# Reshaping a minibinder for a Pseudomonas Ltp-like protein

The starting design was a helical minibinder of 65 residues, lying against its target mainly through its first helix. The target was the putative host cell surface-exposed lipoprotein Ltp-like HTH region domain-containing protein from Pseudomonas, possibly just one domain of it.

Target sequence: MDFVKTVMAAALFAAMPAWAGEMTGPQANAVRSANEYLAGQSFSKKGLIRQLSSSYGEGYELADATVAVNSLRVDWYRQAVLSAKDYLAGQSFSRTGLIRQLSSSNGSDFEQADATAAVDSLNVDWNEQAARSAQDYLKSQGFSCKGMIRQLSSSAGEGFTQSQAEYGAKQAGAC

Starting binder: MNRDVLIKFLGLVLELKGSKKFKKMTEEEKNKVLEEFVEEFMKELDPNDPNYKKLLEQYKKFAKR

Modelled complex:
């Protein structure tokens, strides 16, 4: 009789949810690595999974990296805000250009909604961004007034609005 | 500069700088690796592009930030 109770008790303990206390060794290590990455820089969810599983990163199995990142309680919108600030610290952007940098799978791979909300939350002075962009272009080569406005406002160029491009070109001295 | 190419470049630089191997490097080693990365990336662009030198310097700036 005690043997049956002992077996039943052992079976009940073995039924604990694995996710609550039974993360595998590689998955636990991936969580540690993920937290180290997040302490050093911002990531999208997909970007962090890729960082953990890529040959340039830690080389975790994709499934283990996915379990690890899914176990985190991360505000991915807040990560998009931090990434937007990092990009803006490095160069000028138009609004649409920065959203694309954040949301593209070739870029930071944030969800479109998070990227858009993050960029709009920063209250960026897009006229000043256009002026900085125009100044950078003029350091590299000459531009006519019309040529600069086209470079700044084209979707193939910087993607500023027409009025932002006109402002930037005037402030930089192309106009 | 082609916007899609720049998007890819900046994303790859961010991924490279986040790697454990890169973070363990000295600052001199980091700069060397970043310049080598820019040179490899530029090999995939048209080497006869009339803006080649300008693009190379721009990418080096972005990578070393």
């Amino acid at each position: 009789m005690d043997f049956v109770k002992t077996v039943m008790a052992a079976a009940l303990f073995a039924a604990m949810p694995a996710w609550a206390g039974e993360m595998t060794g590689p998955q636990a290590n991936a969580v540690r690595s993920a937290n180290e990455y997040l302490a050093g820089q911002s990531f999208s969810k997909k970007g962090l999974i890729r960082q953990l599983s890529s040959s340039y990163g830690e080389g975790y199995e994709l499934a283990d990296a996915t379990v690890a990142v899914n176990s985190l309680r991360v505000d991915w919108y807040r990560q998009a805000v931090l990434s937007a600030k990092d990009y803006l610290a490095g160069q000028s952007f138009s609004r649409t250009g920065l959203i694309r940098q954040l949301s593209s799978s070739n870029g930071s791979d944030f969800e479109q909604a998070d990227a858009t909300a993050a960029v709009d939350s920063l209250n960026v002075d897009w006229n000043e961004q256009a002026a900085r962009s125009a100044q950078d272009y003029l350091k590299s080569q000459g531009f006519s007034c019309k040529g600069m406005i086209r470079q700044l406002s084209s979707s193939a160029g910087e993607g500023f609005t027409q009025s932002q491009a006109e402002y930037g070109a005037k402030q930089a001295g192309a106009c | 500069m082609n916007r899609d190419v720049l998007i890819k470049f900046l994303g790859l630089v961010l991924e490279l700088k986040g790697s454990k191997k890169f973070k363990k490097m000295t600052e001199e080693e980091k700069n060397k690796v970043l310049e080598e990365f820019v040179e490899e990336f530029m090999k995939e662009l048209d080497p006869n592009d009339p803006n080649y030198k300008k693009l190379l310097e721009q990418y080096k700036k972005f990578a070393k930030r």

On the binder's helix 1, Ile7 and Leu10 packed around target Gln101, flanked by salt bridges from Arg3 to target Glu158 and from Glu15 to target Arg50. Further along the binder, Lys54 of helix 4 touched target Ser140, and the terminal Arg65 rested on target Gly90.

All structures and binding effects here are model predictions, and experiments might show otherwise. Each variant made two swaps in the best design so far and was compared with it.

## Helix 1 and the binder's tail

Swapping leucine 10 to arginine and arginine 65 to glutamine left computed binding about the same, and the starting design stayed. Leu10 had packed against target Tyr87, Phe93 and Gln101. The variant could not be placed reliably, so the tie says little about how either new side chain fitted.

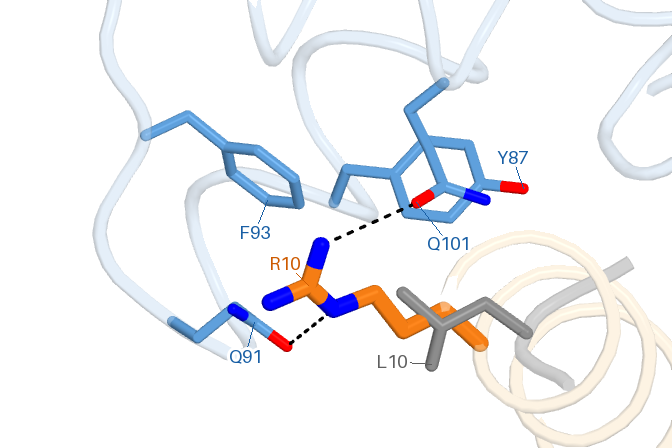
Leucine 10 to arginine near target Tyr87, Phe93 and Gln101, with the old side chain gray, the new one orange and target residues blue. The close-ups each come from a single predicted structure, whose polar contacts are dashed; the description keeps to bonds found in a majority of the models.

With lysine 17 to asparagine and arginine 65 to glutamate, computed binding went down. Lys17 had only grazed target Gln41, while Arg65 had lain on target Gly90. An acidic tail may have been repelled by nearby target Asp86, but there was no dependable pose to confirm it.

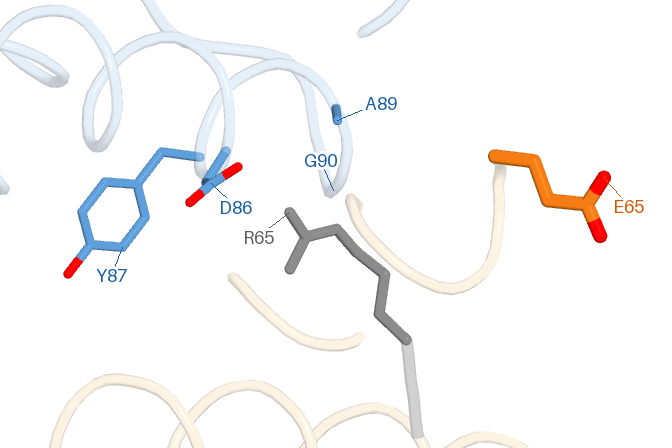
Arginine 65 to glutamate, overlaid on the earlier pose near target Asp86 and Gly90.

Changing leucine 6 to tyrosine and glycine 11 to glutamate was predicted to impair binding. Both original residues had lightly touched target Gln101, and Gly11 also bordered target Tyr87, Asn106 and Gly107. Glycine lets a helix approach closely, so glutamate may have lacked room, although the variant's placement was uncertain.

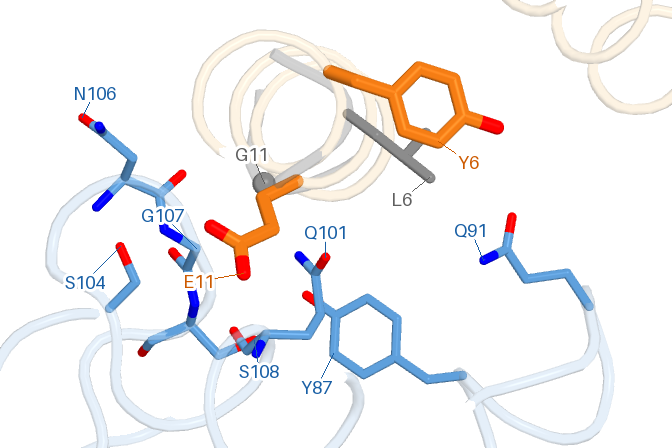
Glycine 11 to glutamate and leucine 6 to tyrosine, overlaid on the earlier pose near target Tyr87, Gln101 and Gly107.

The variant with glycine 18 to phenylalanine and serine 19 to glutamine was predicted to bind worse. The small originals had brushed target Tyr37 and Gln51 where helix 1 ended. Crowding is a plausible cause, though no trustworthy pose emerged.

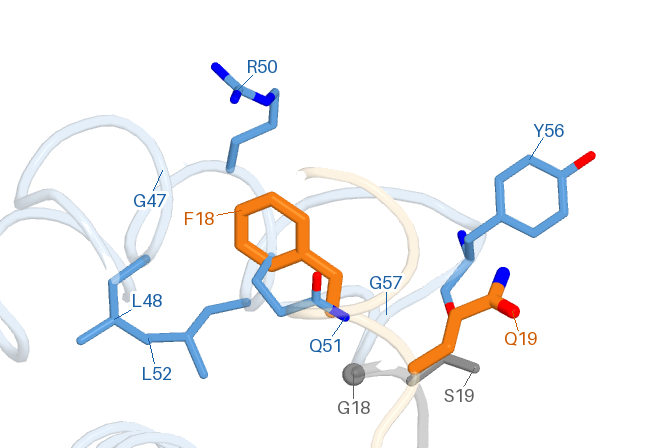
Glycine 18 to phenylalanine and serine 19 to glutamine, overlaid on the earlier pose near target Gln51 and Tyr56.

Serine 19 to phenylalanine, paired with arginine 65 to glutamate, lowered computed binding. Ser19 had sat near target Tyr37 and Tyr56, but the pose was too uncertain to show whether the new ring met them. Either the added bulk or the reversed charge could have been responsible.

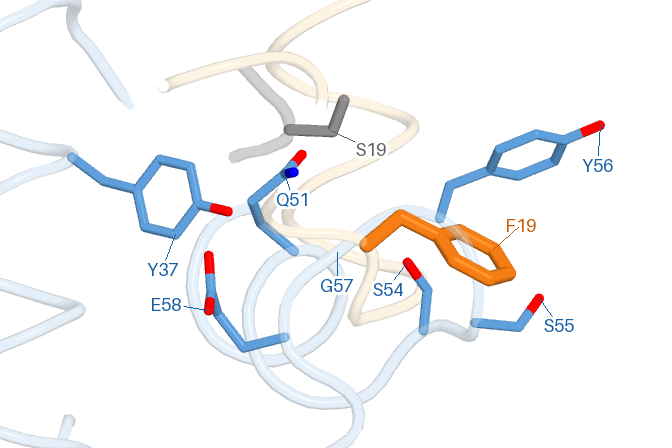
Serine 19 to phenylalanine, overlaid on the earlier pose near target Tyr37 and Tyr56.

## Charged positions around the interface

Swapping lysine 8 to serine and glutamate 15 to glutamine was predicted to improve binding, and this became the best design so far. Ser8 hydrogen-bonded to target Asn106, which lysine had hardly touched. Gln15 gave up the salt bridge to target Arg50, but kept the backbone hydrogen bond with target Gln51 and packed against target Tyr56. Helix 4 also gained hydrogen bonds to target Ser133 and Tyr137. Neutral polar groups may have suited these surroundings, though neither swap was tested alone.

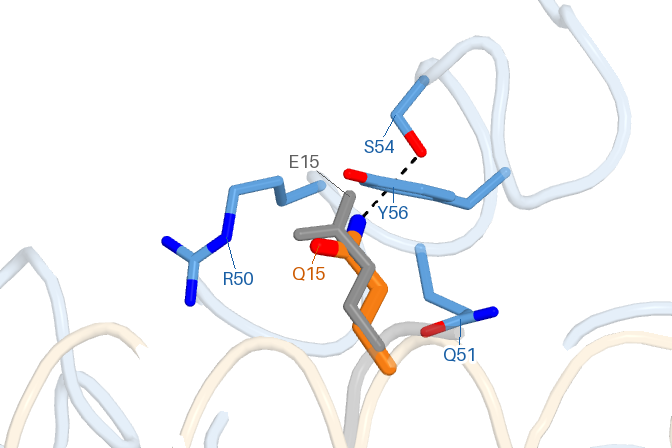
Glutamate 15 to glutamine beside target Arg50, Gln51 and Tyr56.

After lysine 54 to arginine and arginine 65 to phenylalanine, computed binding fell. In the best design so far, Lys54 had bonded to target Ser133 and Glu158, whereas arginine kept only the packing on target Tyr137. Phe65 still lay on target Ala89 and Gly90 but could not replace the salt bridge to target Asp86. Losing these polar links probably contributed.

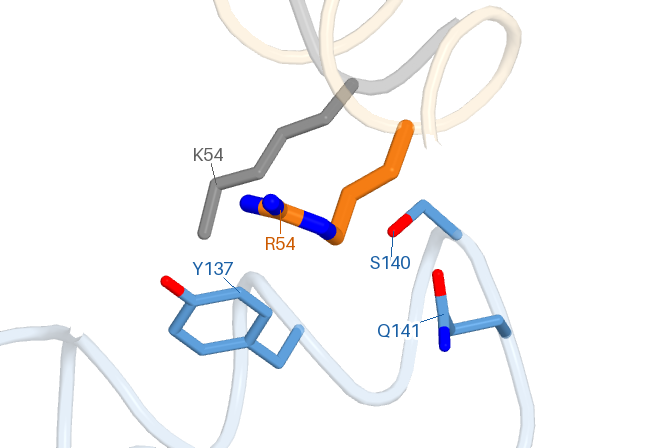
Lysine 54 to arginine near target Tyr137 and Ser140, with the old binder overlaid on the new pose.

With arginine 3 to methionine and glycine 11 to serine, the design was predicted to bind worse. Met3 lost arginine's salt bridge to target Glu158 and its hydrogen bond to the backbone of target Gly157. Ser11 pressed on target Gly107, the binder shifted, and its Leu10 lost its packing against target Tyr87. Even a small side chain at position 11 may have acted as a wedge.

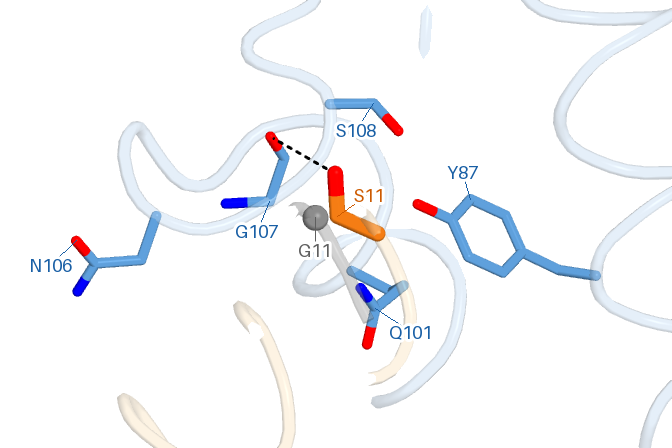
Glycine 11 to serine among target Tyr87, Gln101, Asn106 and Gly107.

## The middle of helix 1

The variant carrying phenylalanine 9 to histidine and leucine 14 to methionine was predicted to bind far better, and both swaps were carried forward. Position 9 had no lasting target contact before or after. Leu14 had made a backbone hydrogen bond with target Gln41 and packed on target Tyr87, while the more flexible Met14 only skimmed them. The contacts did not explain this large gain.

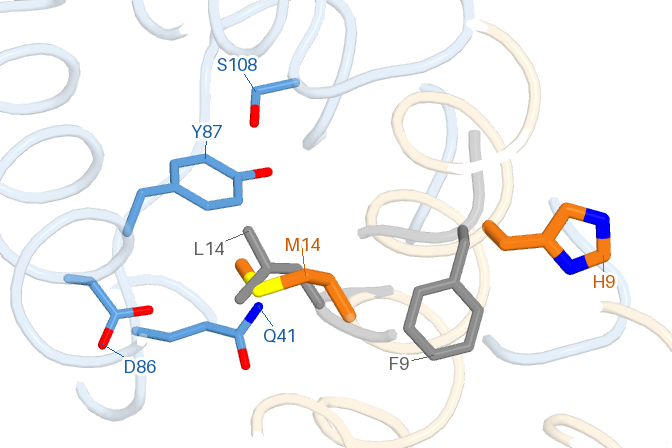
Leucine 14 to methionine and phenylalanine 9 to histidine, with target Gln41, Asp86 and Tyr87.

Leucine 10 to arginine, this time with methionine 42 to glutamate, sent computed binding down. Arg10 hydrogen-bonded to target Gln91 and Gln101 but lacked leucine's packing on target Tyr87, and contacts around the start of helix 4 disappeared. Position 42 made no steady contact with the target, so any effect there was presumably indirect. New hydrogen bonds did not guarantee a better prediction.

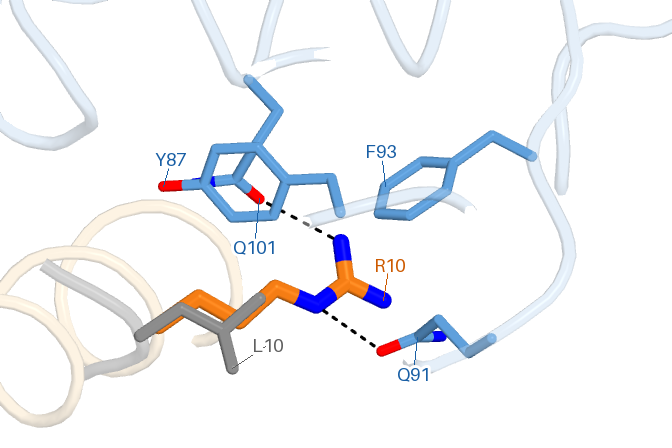
Leucine 10 to arginine among target Tyr87, Gln91, Phe93 and Gln101.

## Helices 1 and 4 across the target surface

Changing glutamine 15 to asparagine and phenylalanine 62 to tyrosine was predicted to impair binding severely. One carbon shorter, Asn15 lost the backbone hydrogen bond with target Gln51 and the packing on target Tyr56, which suggests that reach mattered. Tyr62 added a hydrogen bond to target Asp86, but packing at the other end of helix 4 was lost.

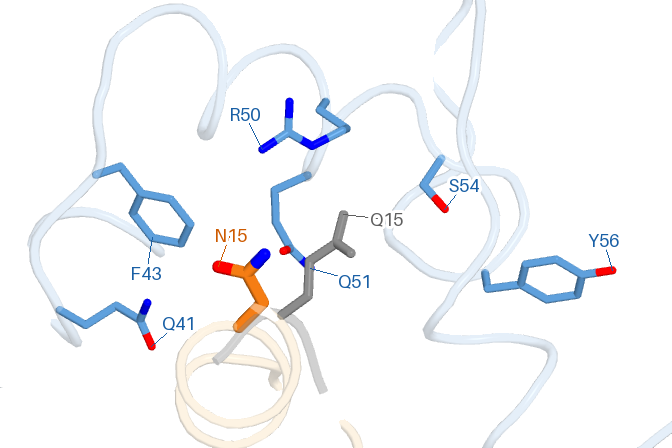
Glutamine 15 to asparagine near target Gln41, Gln51 and Tyr56.

Swapping isoleucine 7 to methionine and lysine 54 to methionine reduced computed binding. Met7 retained isoleucine's contacts with target Arg100 and Gln101 and also reached target Ser104. Met54 still packed on target Asp136 and Tyr137 but had no charge to offer target Glu158, making that missing salt bridge a likely cost.

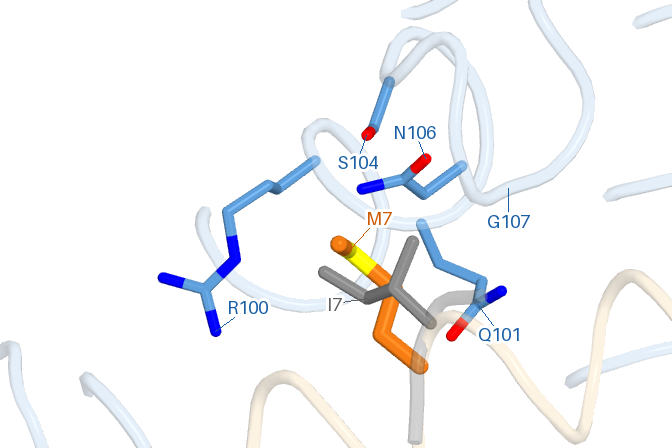
Isoleucine 7 to methionine beside target Arg100, Gln101 and Ser104.

With asparagine 51 to valine and arginine 65 to leucine, computed binding dropped sharply. Asn51 had packed on target Tyr137, which valine scarcely reached. Leu65 kept none of arginine's contacts, including its salt bridge and hydrogen bond to target Asp86. Hydrophobic side chains appeared poorly matched to one or both of these polar sites.

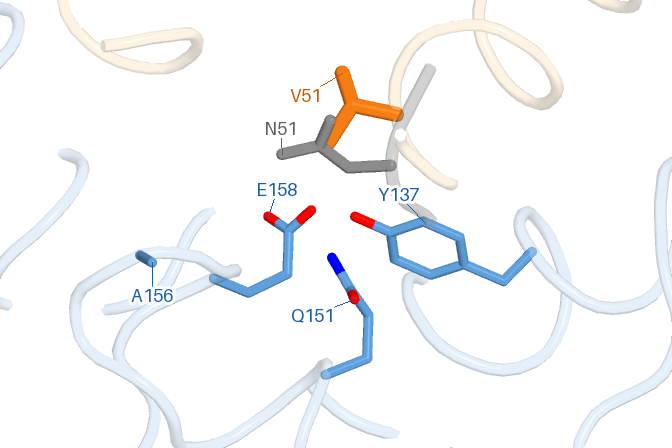
Asparagine 51 to valine near target Tyr137, Gln151 and Glu158.

Returning serine 8 to lysine and glutamine 15 to glutamate made little difference to computed binding, so Ser8 and Gln15 stayed. Either residue at position 8 now only brushed target Asn106. Glu15 regained the salt bridge to target Arg50 at the expense of contacts with target Gln51 and Tyr56. The pair's earlier advantage apparently depended on the surrounding sequence.

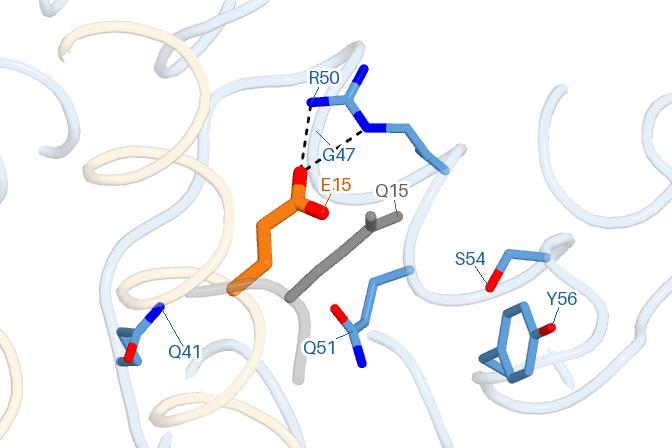
Glutamine 15 to glutamate beside target Arg50, Gln51 and Tyr56.

The variant with glutamine 58 to lysine and phenylalanine 62 to tryptophan was predicted to bind far worse. Lys58 stayed on target Gln91 and added a salt bridge to target Asp136, while Trp62 covered target Tyr87 and Gly90. These contacts did not account for the loss, though burying a charge or fitting a larger ring can carry hidden costs.

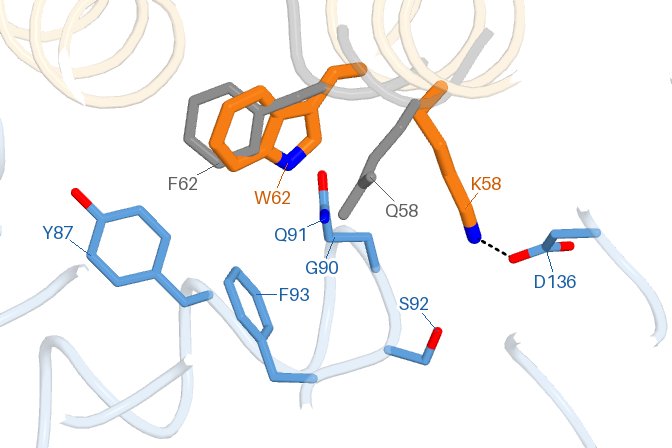
Glutamine 58 to lysine and phenylalanine 62 to tryptophan near target Tyr87, Gly90, Gln91 and Asp136.

## The ends and flanks of helix 1

Serine 8 to lysine, combined with serine 19 to lysine, drove computed binding steeply down. Ser19 had packed against target Tyr56, and the variant found no reliable pose. Because Lys8 had been tolerated alongside Glu15, suspicion falls on position 19, where glutamine and phenylalanine had also accompanied losses.

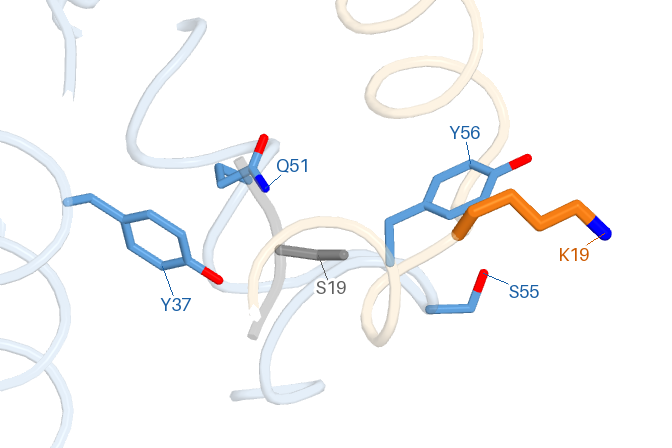
Serine 19 to lysine, overlaid on the earlier pose near target Tyr37 and Tyr56.

With arginine 3 to glutamine and leucine 12 to arginine, computed binding went up, giving a new best design so far. Gln3 replaced the salt bridge to target Glu158 with a hydrogen bond, and it both packed on target Gly157 and bonded to its backbone. A neutral amide may suit a site so near the positive target Arg100. Position 12 made no steady contact in either form, but an indirect contribution remained possible.

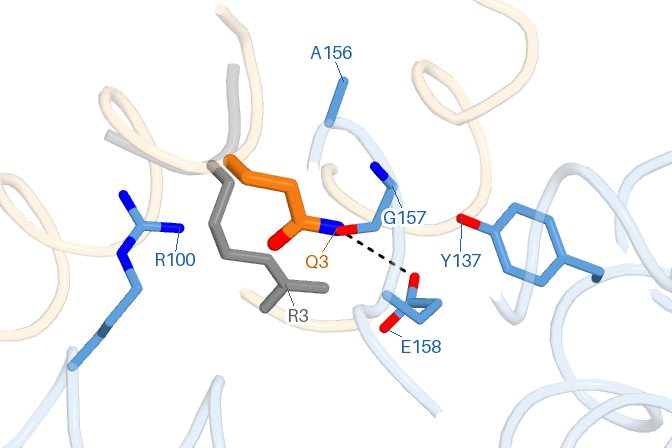
Arginine 3 to glutamine near target Arg100, Gly157 and Glu158.

Changing leucine 6 to glutamine and phenylalanine 37 to leucine left predicted binding essentially level, and the swaps were not kept. Position 6 remained at the fringe of target Gln91 and Gln101. Leu37 lost phenylalanine's packing on target Tyr56, suggesting that this contact was dispensable.

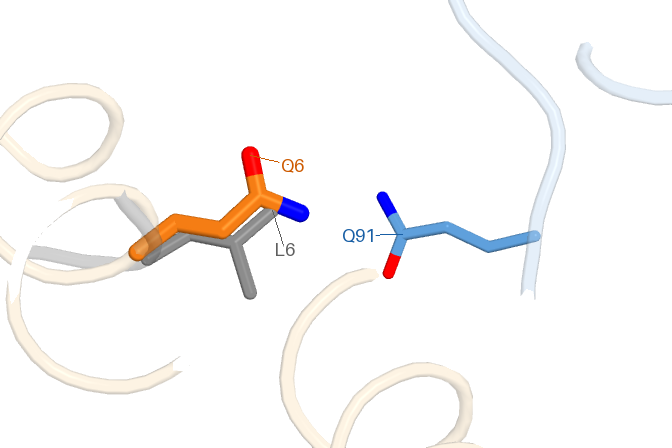
Leucine 6 to glutamine beside target Gln91.

## The whole interface

The best design overall was the variant that introduced Gln3 and Arg12, which also carried Ser8, His9, Met14 and Gln15. It was predicted to bind far better than the start, with a confidently modelled interface.

Final binder: MNQDVLISHLGRVMQLKGSKKFKKMTEEEKNKVLEEFVEEFMKELDPNDPNYKKLLEQYKKFAKR

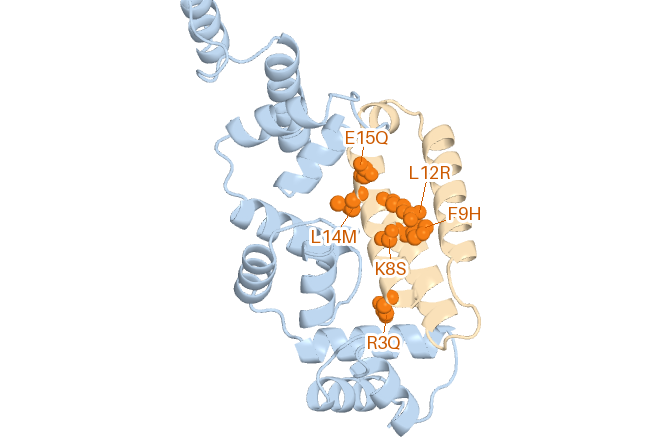
The final complex, with the target pale blue, the binder pale orange and side chains that differ from the start as orange spheres.

The predictions favored a hydrophobic center on helix 1, with Ile7 on target Arg100 and Gln101, and Leu10 and Met14 on target Tyr87. Glutamines suited either side of it: Gln3 at target Gly157 and Glu158, and Gln15 at target Gln51, Ser54 and Tyr56, although the equally long glutamate was tolerated at 15. Along helix 4 and the tail, they favored Asn51 on target Tyr137, Gln58 on target Gln91 and Phe62 on target Tyr87, with the positive Lys54 and Arg65 facing target Glu158 and Asp86, respectively.

Since swaps came in pairs, the cautions for single positions are inferences. The predictions argued against enlarging the binder's Gly11, Gly18, Ser19 or Phe62, shortening Gln15, replacing Lys54, or putting an acidic or hydrophobic residue at 65. Overall, they favored a binder that stayed small where it approached closely and kept its polar links at the edges.